The target is chlorocatechol 1,2-dioxygenase from Pseudomonadota: MANRAETVIGEIVKAVREVLKRHDVTFEEYRAGVGFLMQYAKAPEYEIPLVCDLWFNATITDNEMNHRKGSVTNVEGPYFLESIPTITDRIKTRGDGGEELIIEGKVVDLAGKPVEGAELYIWHSDHEGEYSGFNPEISPDFYRGKKIIDSTGAFSIRTVVPVPYMIPHQGPSGKMLELMGRHPWRPAHVHFKVRAPGFLEHTTQAYFAGEKWVDSDCVEAVRPALVHKLQERGGVKVLKKDFVLDPA

The starting nanobody, numbered sequentially along its chain: QVQLVESGGGLVQAGGSLRLSCAASGFTNYVWRMEWYRQAPGKEREGRERIAVIGHGTRYADSVKGRFTISRDNAKNTVYLQMNSLKPEDTAVYYCNVKVKTSLTDLESYWGQGTQVTVSA

Backbone model:
Amino acid sequence: MANRAETVIGEIVKAVREVLKRHDVTFEEYRAGVGFLMQYAKAPEYEIPLVCDLWFNATITDNEMNHRKGSVTNVEGPYFLESIPTITDRIKTRGDGGEELIIEGKVVDLAGKPVEGAELYIWHSDHEGEYSGFNPEISPDFYRGKKIIDSTGAFSIRTVVPVPYMIPHQGPSGKMLELMGRHPWRPAHVHFKVRAPGFLEHTTQAYFAGEKWVDSDCVEAVRPALVHKLQERGGVKVLKKDFVLDPA
Amino acid sequence: QVQLVESGGGLVQAGGSLRLSCAASGFTNYVWRMEWYRQAPGKEREGRERIAVIGHGTRYADSVKGRFTISRDNAKNTVYLQMNSLKPEDTAVYYCNVKVKTSLTDLESYWGQGTQVTVSA
């Protein structure tokens, strides 16, 4: 009886062999591919996680939905920080650009009951496409916040609209994208994580209808349920997003 | 060994144009962002103004929008600043700055030696 690793890895190898046969891959092409993999040995440490995220991470988060009935999961990405400010109604911004955004909704269970005490983590890039804590010019206190959900389940958080940005693309992962005729842009998005005792941790993103790159995300993480039409209230953009948590 | 070499500065009459170049070499890690700064006469180093940036797109200081254009040639690791419709108040030492990511959390900053631009009335 084959173990889990033997079964999954063996099937991956078989699938790769089939592709190599079908396309009549030459020895010269094989050696070039080995040389390409060896570039990662000289690359910054983030390049291997990056290429895995480009190809496989969204598939894994899709698989999580096989075991969930609540809100749609999505990739976390590499910029989550555990230790961030607890906020009441606004995410700290530098005030040097960016269009105002209100993010509002509710955190509820499968029955629609508020999940009091849930921790809602929000993070996104600034108006230049940079993440705080990953650019030393930007304190990790900015563009991030943790909201503690009260008995109503409701939240309303002010911030700024994030912009599209490029993943790291001058290393081997970016060169692979270029060879395939793909671009390194991610559409504008907001990241979310929700934690609550008795519930599965929920990690997801929100994307904006009509925004650039939404239909050609380089990470291929965009899912229809996660594309939101921004509303306006008094000239301010509003993202309405609810979170329905699954029991642990 | 990391080296940044600026060129293209000089003396020009008001209304004229100059093109600055900054060639970057010796990086073992990948260039994340390139920027141009200027330091006006009599200003201290802390008074440098970031006038243009190229990274996830281009951005400009209000003082140069519509007149200056930043661009890069990735094959040559070179950043350019096209300066049109120059004014006497553009007189400054212009510095390029290159930011290199060595990990997701580490961003190293490198400065060139500066190139003088003088705009006569």

All structures and binding changes described here were predicted by computation, not observed in experiments.

The first variant combined Y30->Q and V31->S in CDR1, R50->H in CDR2 and L107->W in CDR3, and it scored below the starting nanobody. Originally, Y30 lay against target P44 and Q170 to P172, V31 made a backbone hydrogen bond to target Q170, R50 formed a salt bridge with target E128, and L107 rested on target P136. The variant could not be placed reliably, and no single swap could be blamed.

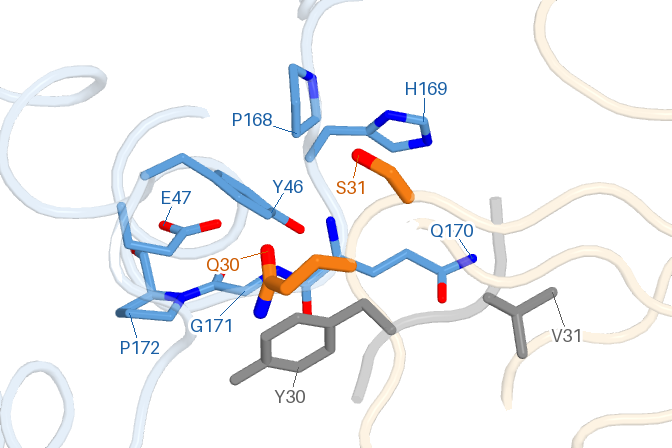
Y30->Q and V31->S overlaid on the earlier pose near target P168 to P172, with old side chains gray, new ones orange and target residues blue. Dashes in these pictures mark polar contacts in a single prediction; a bond that most other predictions lack is treated as absent in the text.

Y30->P, I51->V in CDR2, and S103->T and T105->S in CDR3 were together strongly favored by the calculation. P30 kept the contacts with target P44, Q170 and G171, and its rigid ring may have steadied CDR1. T103 reached target E45, S105 only grazed target F134, and V51 made no lasting contact. Binder N29 and W32 gained packing on target P44 and Y46, respectively, while V31 lost its hydrogen bond. The credit belonged to the group, which was carried forward as the parent sequence.

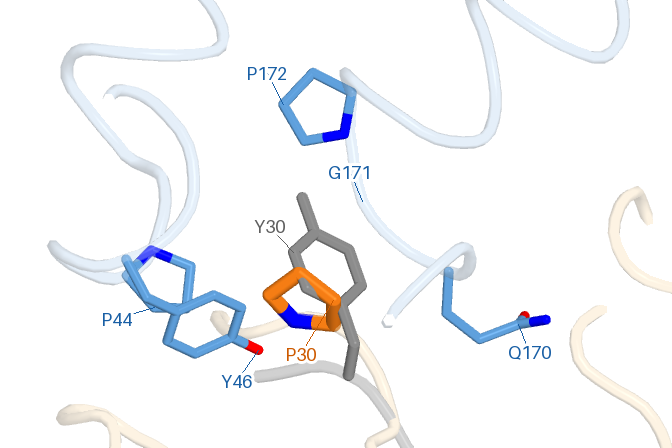
Y30->P beside target P44, Y46 and Q170 to P172.

S109->V in CDR3 scored far below the parent sequence. The serine had no stable contact with the target, and the valine variant had no dependable pose, so the contacts left the drop unexplained.

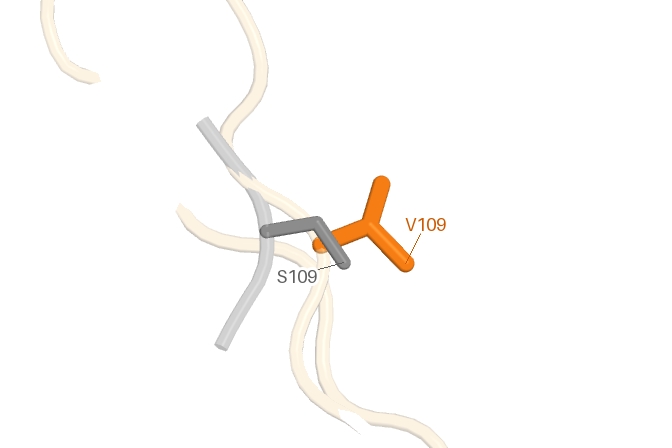
S109->V, with no target residue close enough to be drawn.

The calculation strongly disfavored T102->V in CDR3. The threonine had only brushed target P44 and E45, yet the variant could not be positioned with confidence. Valine has nearly the same shape but lacks the hydroxyl, which may have supported the loop or suited its exposure to water.

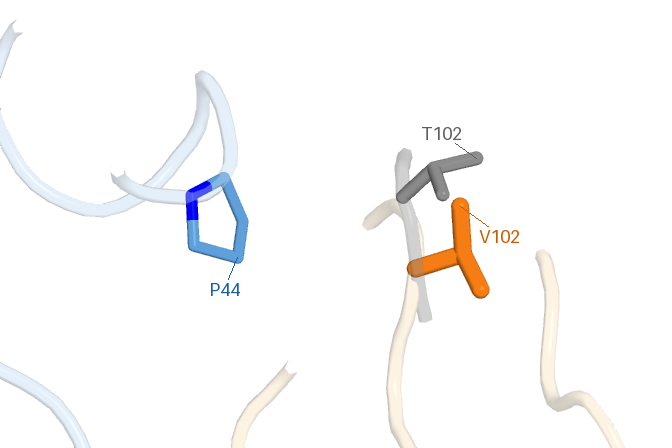
T102->V near target P44.

A variant with T28->S and P30->D in CDR1, V53->P in CDR2 and L107->F in CDR3 scored far below the parent sequence. P30 and L107 had supplied packing, V53 had skimmed target E128, and T28 had no steady partner. No reliable pose emerged. A charge at position 30 or a proline constraining CDR2 could have been costly, but the effects were inseparable.

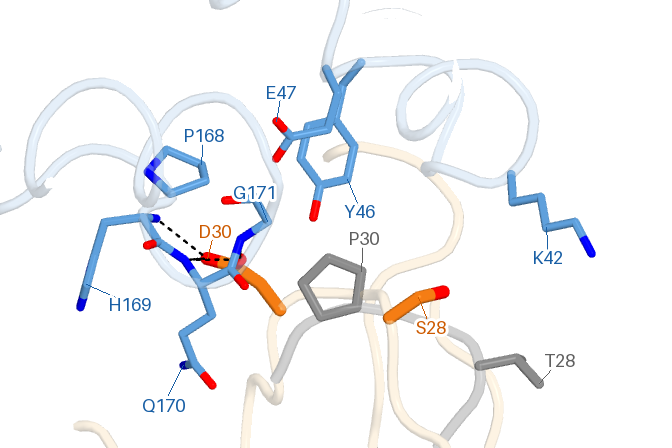
P30->D and T28->S near target K42, Y46, E47 and P168 to G171.

Pairing P30->Y with S109->V was also heavily disfavored. It removed the proline that sat against target P44, Q170 and G171, and left the binding mode uncertain. Because S109->V had already been costly alone, this said little about the tyrosine.

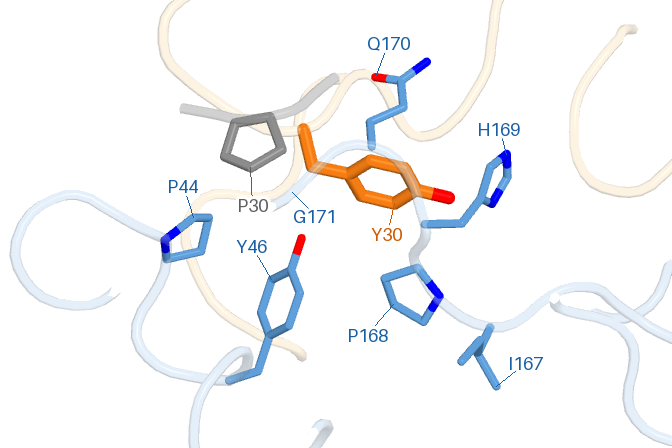
P30->Y near target P44, Y46 and I167 to G171.

With T28->P in CDR1 and D106->A in CDR3, the design scored above the parent sequence and replaced it. Position 28 still had no steady contact and position 106 still only grazed target F134, but the pose shifted. Binder W32 traded target Y46 for I167, and P30 left target G171. Binder R33 exchanged its salt bridge with target E137 for one with E128 and packed against target E130. A stiffer CDR1, or one less negative charge facing an acidic surface, may have encouraged this arrangement.

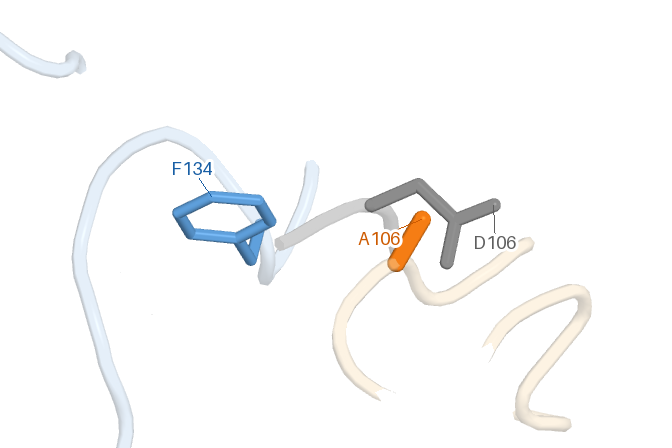
D106->A beside target F134, with the old binder overlaid on the new pose.

V31->L in CDR1 with T103->W in CDR3 fell far below the new parent sequence. The old side chains had made only glancing contact with target Q170 and Y46, respectively. The variant had no trustworthy pose, perhaps because at least one site lacked room for more bulk.

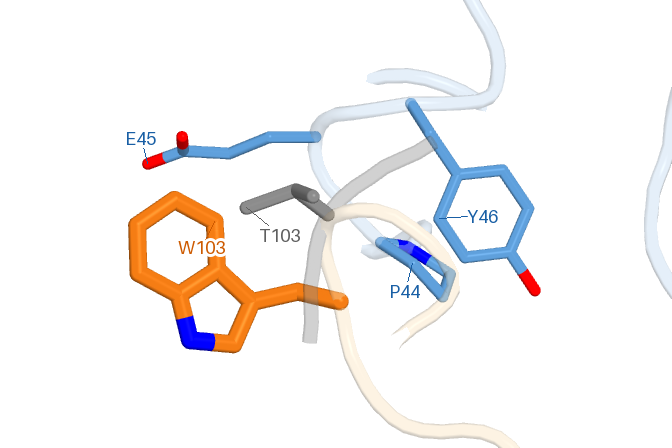
T103->W near target P44, E45 and Y46.

On its own, P30->Y was strongly disfavored by the calculation. The tyrosine touched more of the target, adding A43, G171 and P172 to the proline's P44 and Q170. However, the pose moved: binder W32 lost target I167, and binder R33 gave up target E128 and E130 contacts while regaining E137. The larger footprint apparently came at the expense of a better fit nearby.

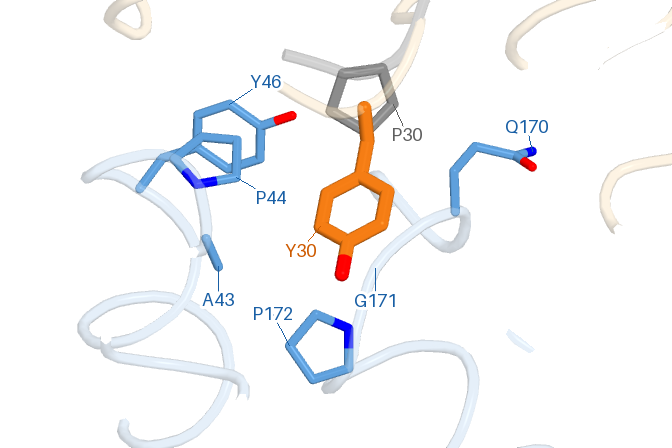
P30->Y against target A43, P44, Y46 and Q170 to P172.

S105->R in CDR3 scored below the parent sequence. In the current pose, the serine hydrogen-bonded to the backbone of target P78 and nestled against target P78, Y79 and F134. Arginine kept only F134, and binder W32 and R33 slipped back toward their earlier partners. A small hydroxyl seemed to suit this niche better than a long, charged side chain.

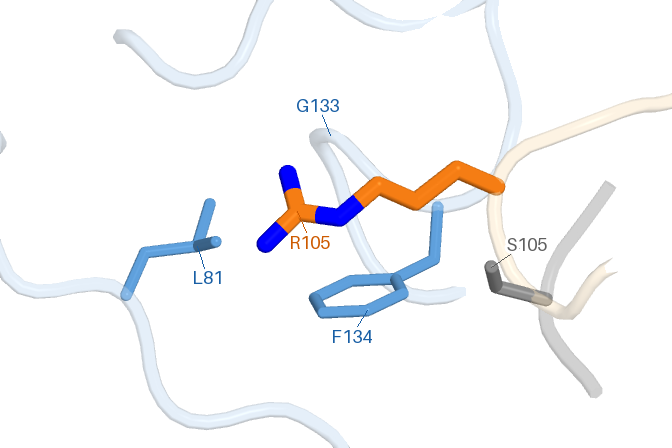
S105->R near target L81, G133 and F134, with the old binder overlaid on the new pose.

The calculation disfavored P30->T by a wide margin. Where proline had met target P44 and Q170, no new contacts could be assigned with confidence. Since both compact threonine and bulky tyrosine scored poorly, proline's backbone constraint probably mattered more than size alone.

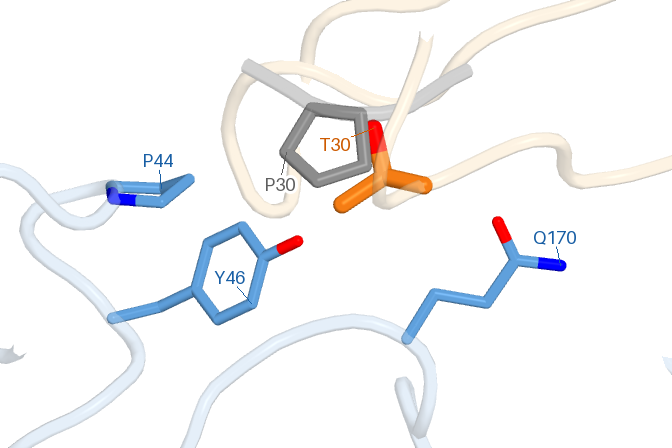
P30->T near target P44, Y46 and Q170.

Another variant carried N29->W and V31->G in CDR1 with L104->G and S109->R in CDR3, and scored far below the parent sequence. N29 had contacted target P44, L104 had fitted against target Y46, L50 and P78, and S109 now had a hydrogen bond to target E137. The variant's placement was unresolved. Stripping away the leucine's hydrophobic side chain was one plausible cause among several.

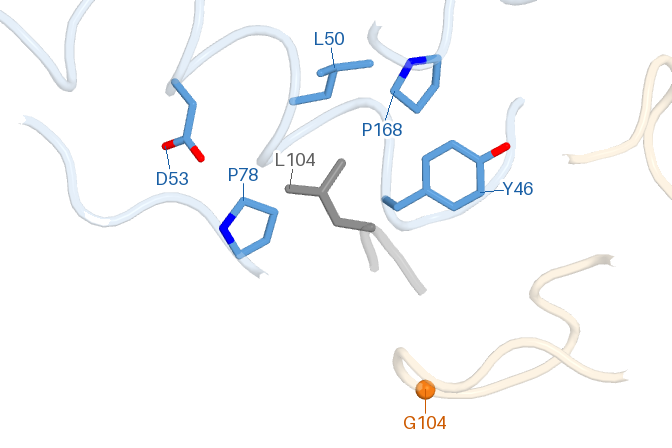
L104->G overlaid on the earlier pose near target Y46, L50, D53, P78 and P168.

N29->T, V53->T, L104->M and S105->R were jointly disfavored, again by a large margin. The threonines preserved the old contacts with target P44 and E128. M104 kept target Y46 but exchanged L50 and P78 for Y79 and F134, while R105 again lacked the serine's hydrogen bond. As the pose shifted, binder H56 in CDR2 also lost its bond to the backbone of target G129. The arginine probably explained part of the decline, given its effect alone.

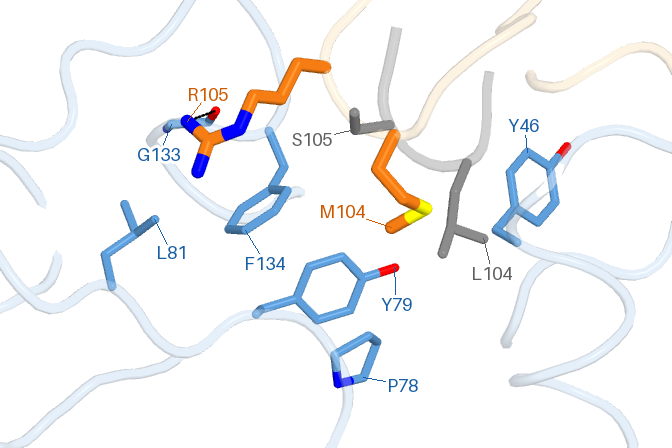
L104->M and S105->R near target Y46, P78, Y79 and F134, with the old binder overlaid on the new pose.

S109->V, tried alone on the current parent sequence, was favored by the calculation and kept. Valine gave up the serine's hydrogen bond to target E137 but packed against target P136 and E137, while binder N97 gained a hydrogen bond to that glutamate. The same swap had been strongly disfavored before T28->P and D106->A. The shifted pose had evidently brought position 109 within reach of a surface that could use a nonpolar side chain.

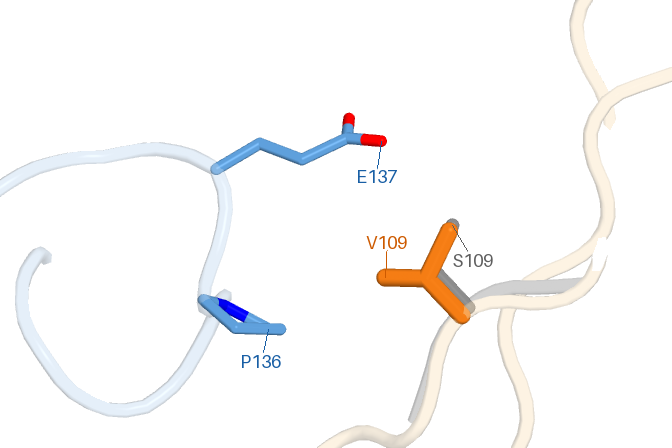
S109->V against target P136 and E137.

Four CDR3 swaps, K101->R, T103->S, L104->Y and S105->Y, together scored far below the updated parent sequence. R101 retained packing on target Y46 and P168 but lost the lysine's hydrogen bond to target Y79, and S103 lost its light contact. Y104 merely brushed target Y46, whereas leucine had engaged target Y46, L50, P78 and P168. Y105 packed on target P78, Y79 and P168 without the serine's hydrogen bond. The larger side chains seemed to fit this closely packed patch less well.

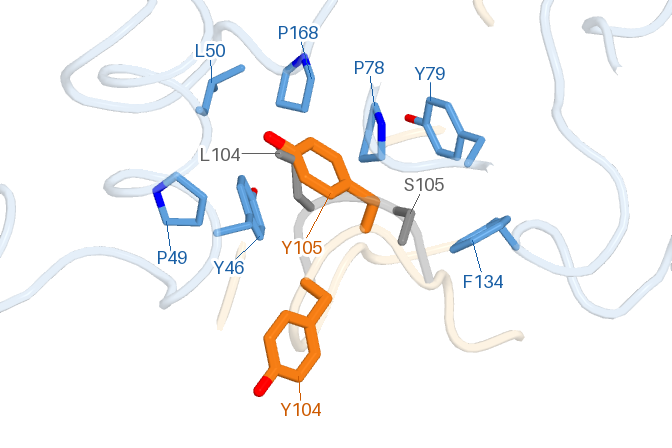
L104->Y and S105->Y near target Y46, L50, P78, Y79, F134 and P168.

R50->H with V109->H was strongly disfavored and yielded no credible pose. R50 had paired with target E128, and V109 had rested on target P136 and E137. Histidine is shorter than arginine and usually uncharged, and it is more polar than valine, so either swap could have weakened the predicted binding.

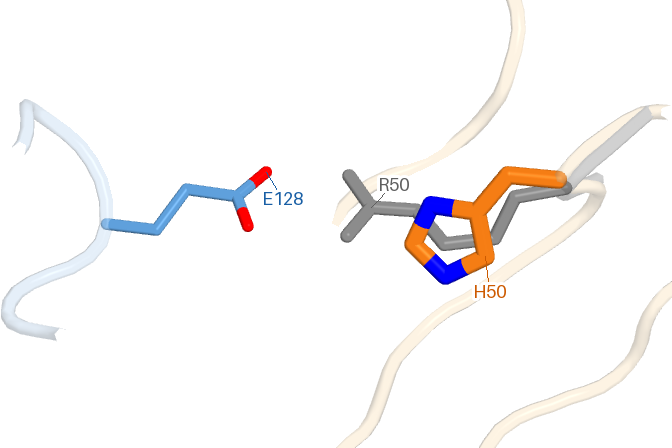
R50->H overlaid on the earlier pose beside target E128.

The best design carried T28->P, Y30->P, I51->V, S103->T, T105->S, D106->A and S109->V, and scored far above the start with a confidently predicted interface: QVQLVESGGGLVQAGGSLRLSCAASGFPNPVWRMEWYRQAPGKEREGRERVAVIGHGTRYADSVKGRFTISRDNAKNTVYLQMNSLKPEDTAVYYCNVKVKTTLSALEVYWGQGTQVTVSA

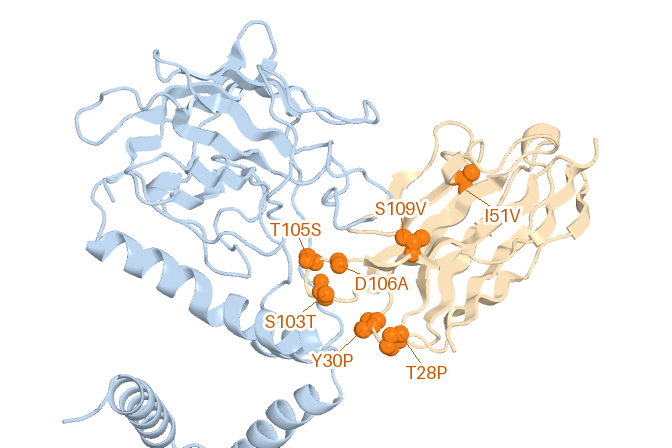
The whole final complex, with the target pale blue, the binder pale orange and side chains that differ from the start as orange spheres.

For this target, the predictions favor positive charges facing its acidic loop: binder R33, R50 and R59 at target E128, R33 also at E130, and binder K99 at target E137. Binder W32 covers target I167 and P168, and binder H56 hydrogen-bonds to the backbone of target G129 and M166, although neither was varied.

In CDR3, the predictions favor leucine at 104 against target Y46, L50, P78 and P168, with lysine at 101 bonding to target Y79 and a small serine at 105 bonding to the P78 backbone. Proline is preferred at binder position 30. Valine at 109 suits target P136, but was favored only with P28 and A106 in place.

The calculations argue against tyrosine or threonine at 30, valine at 102 and arginine at 105. With less certainty, because the swaps came in groups, they also argue against histidine at 50 and bulky aromatics at 103 to 105.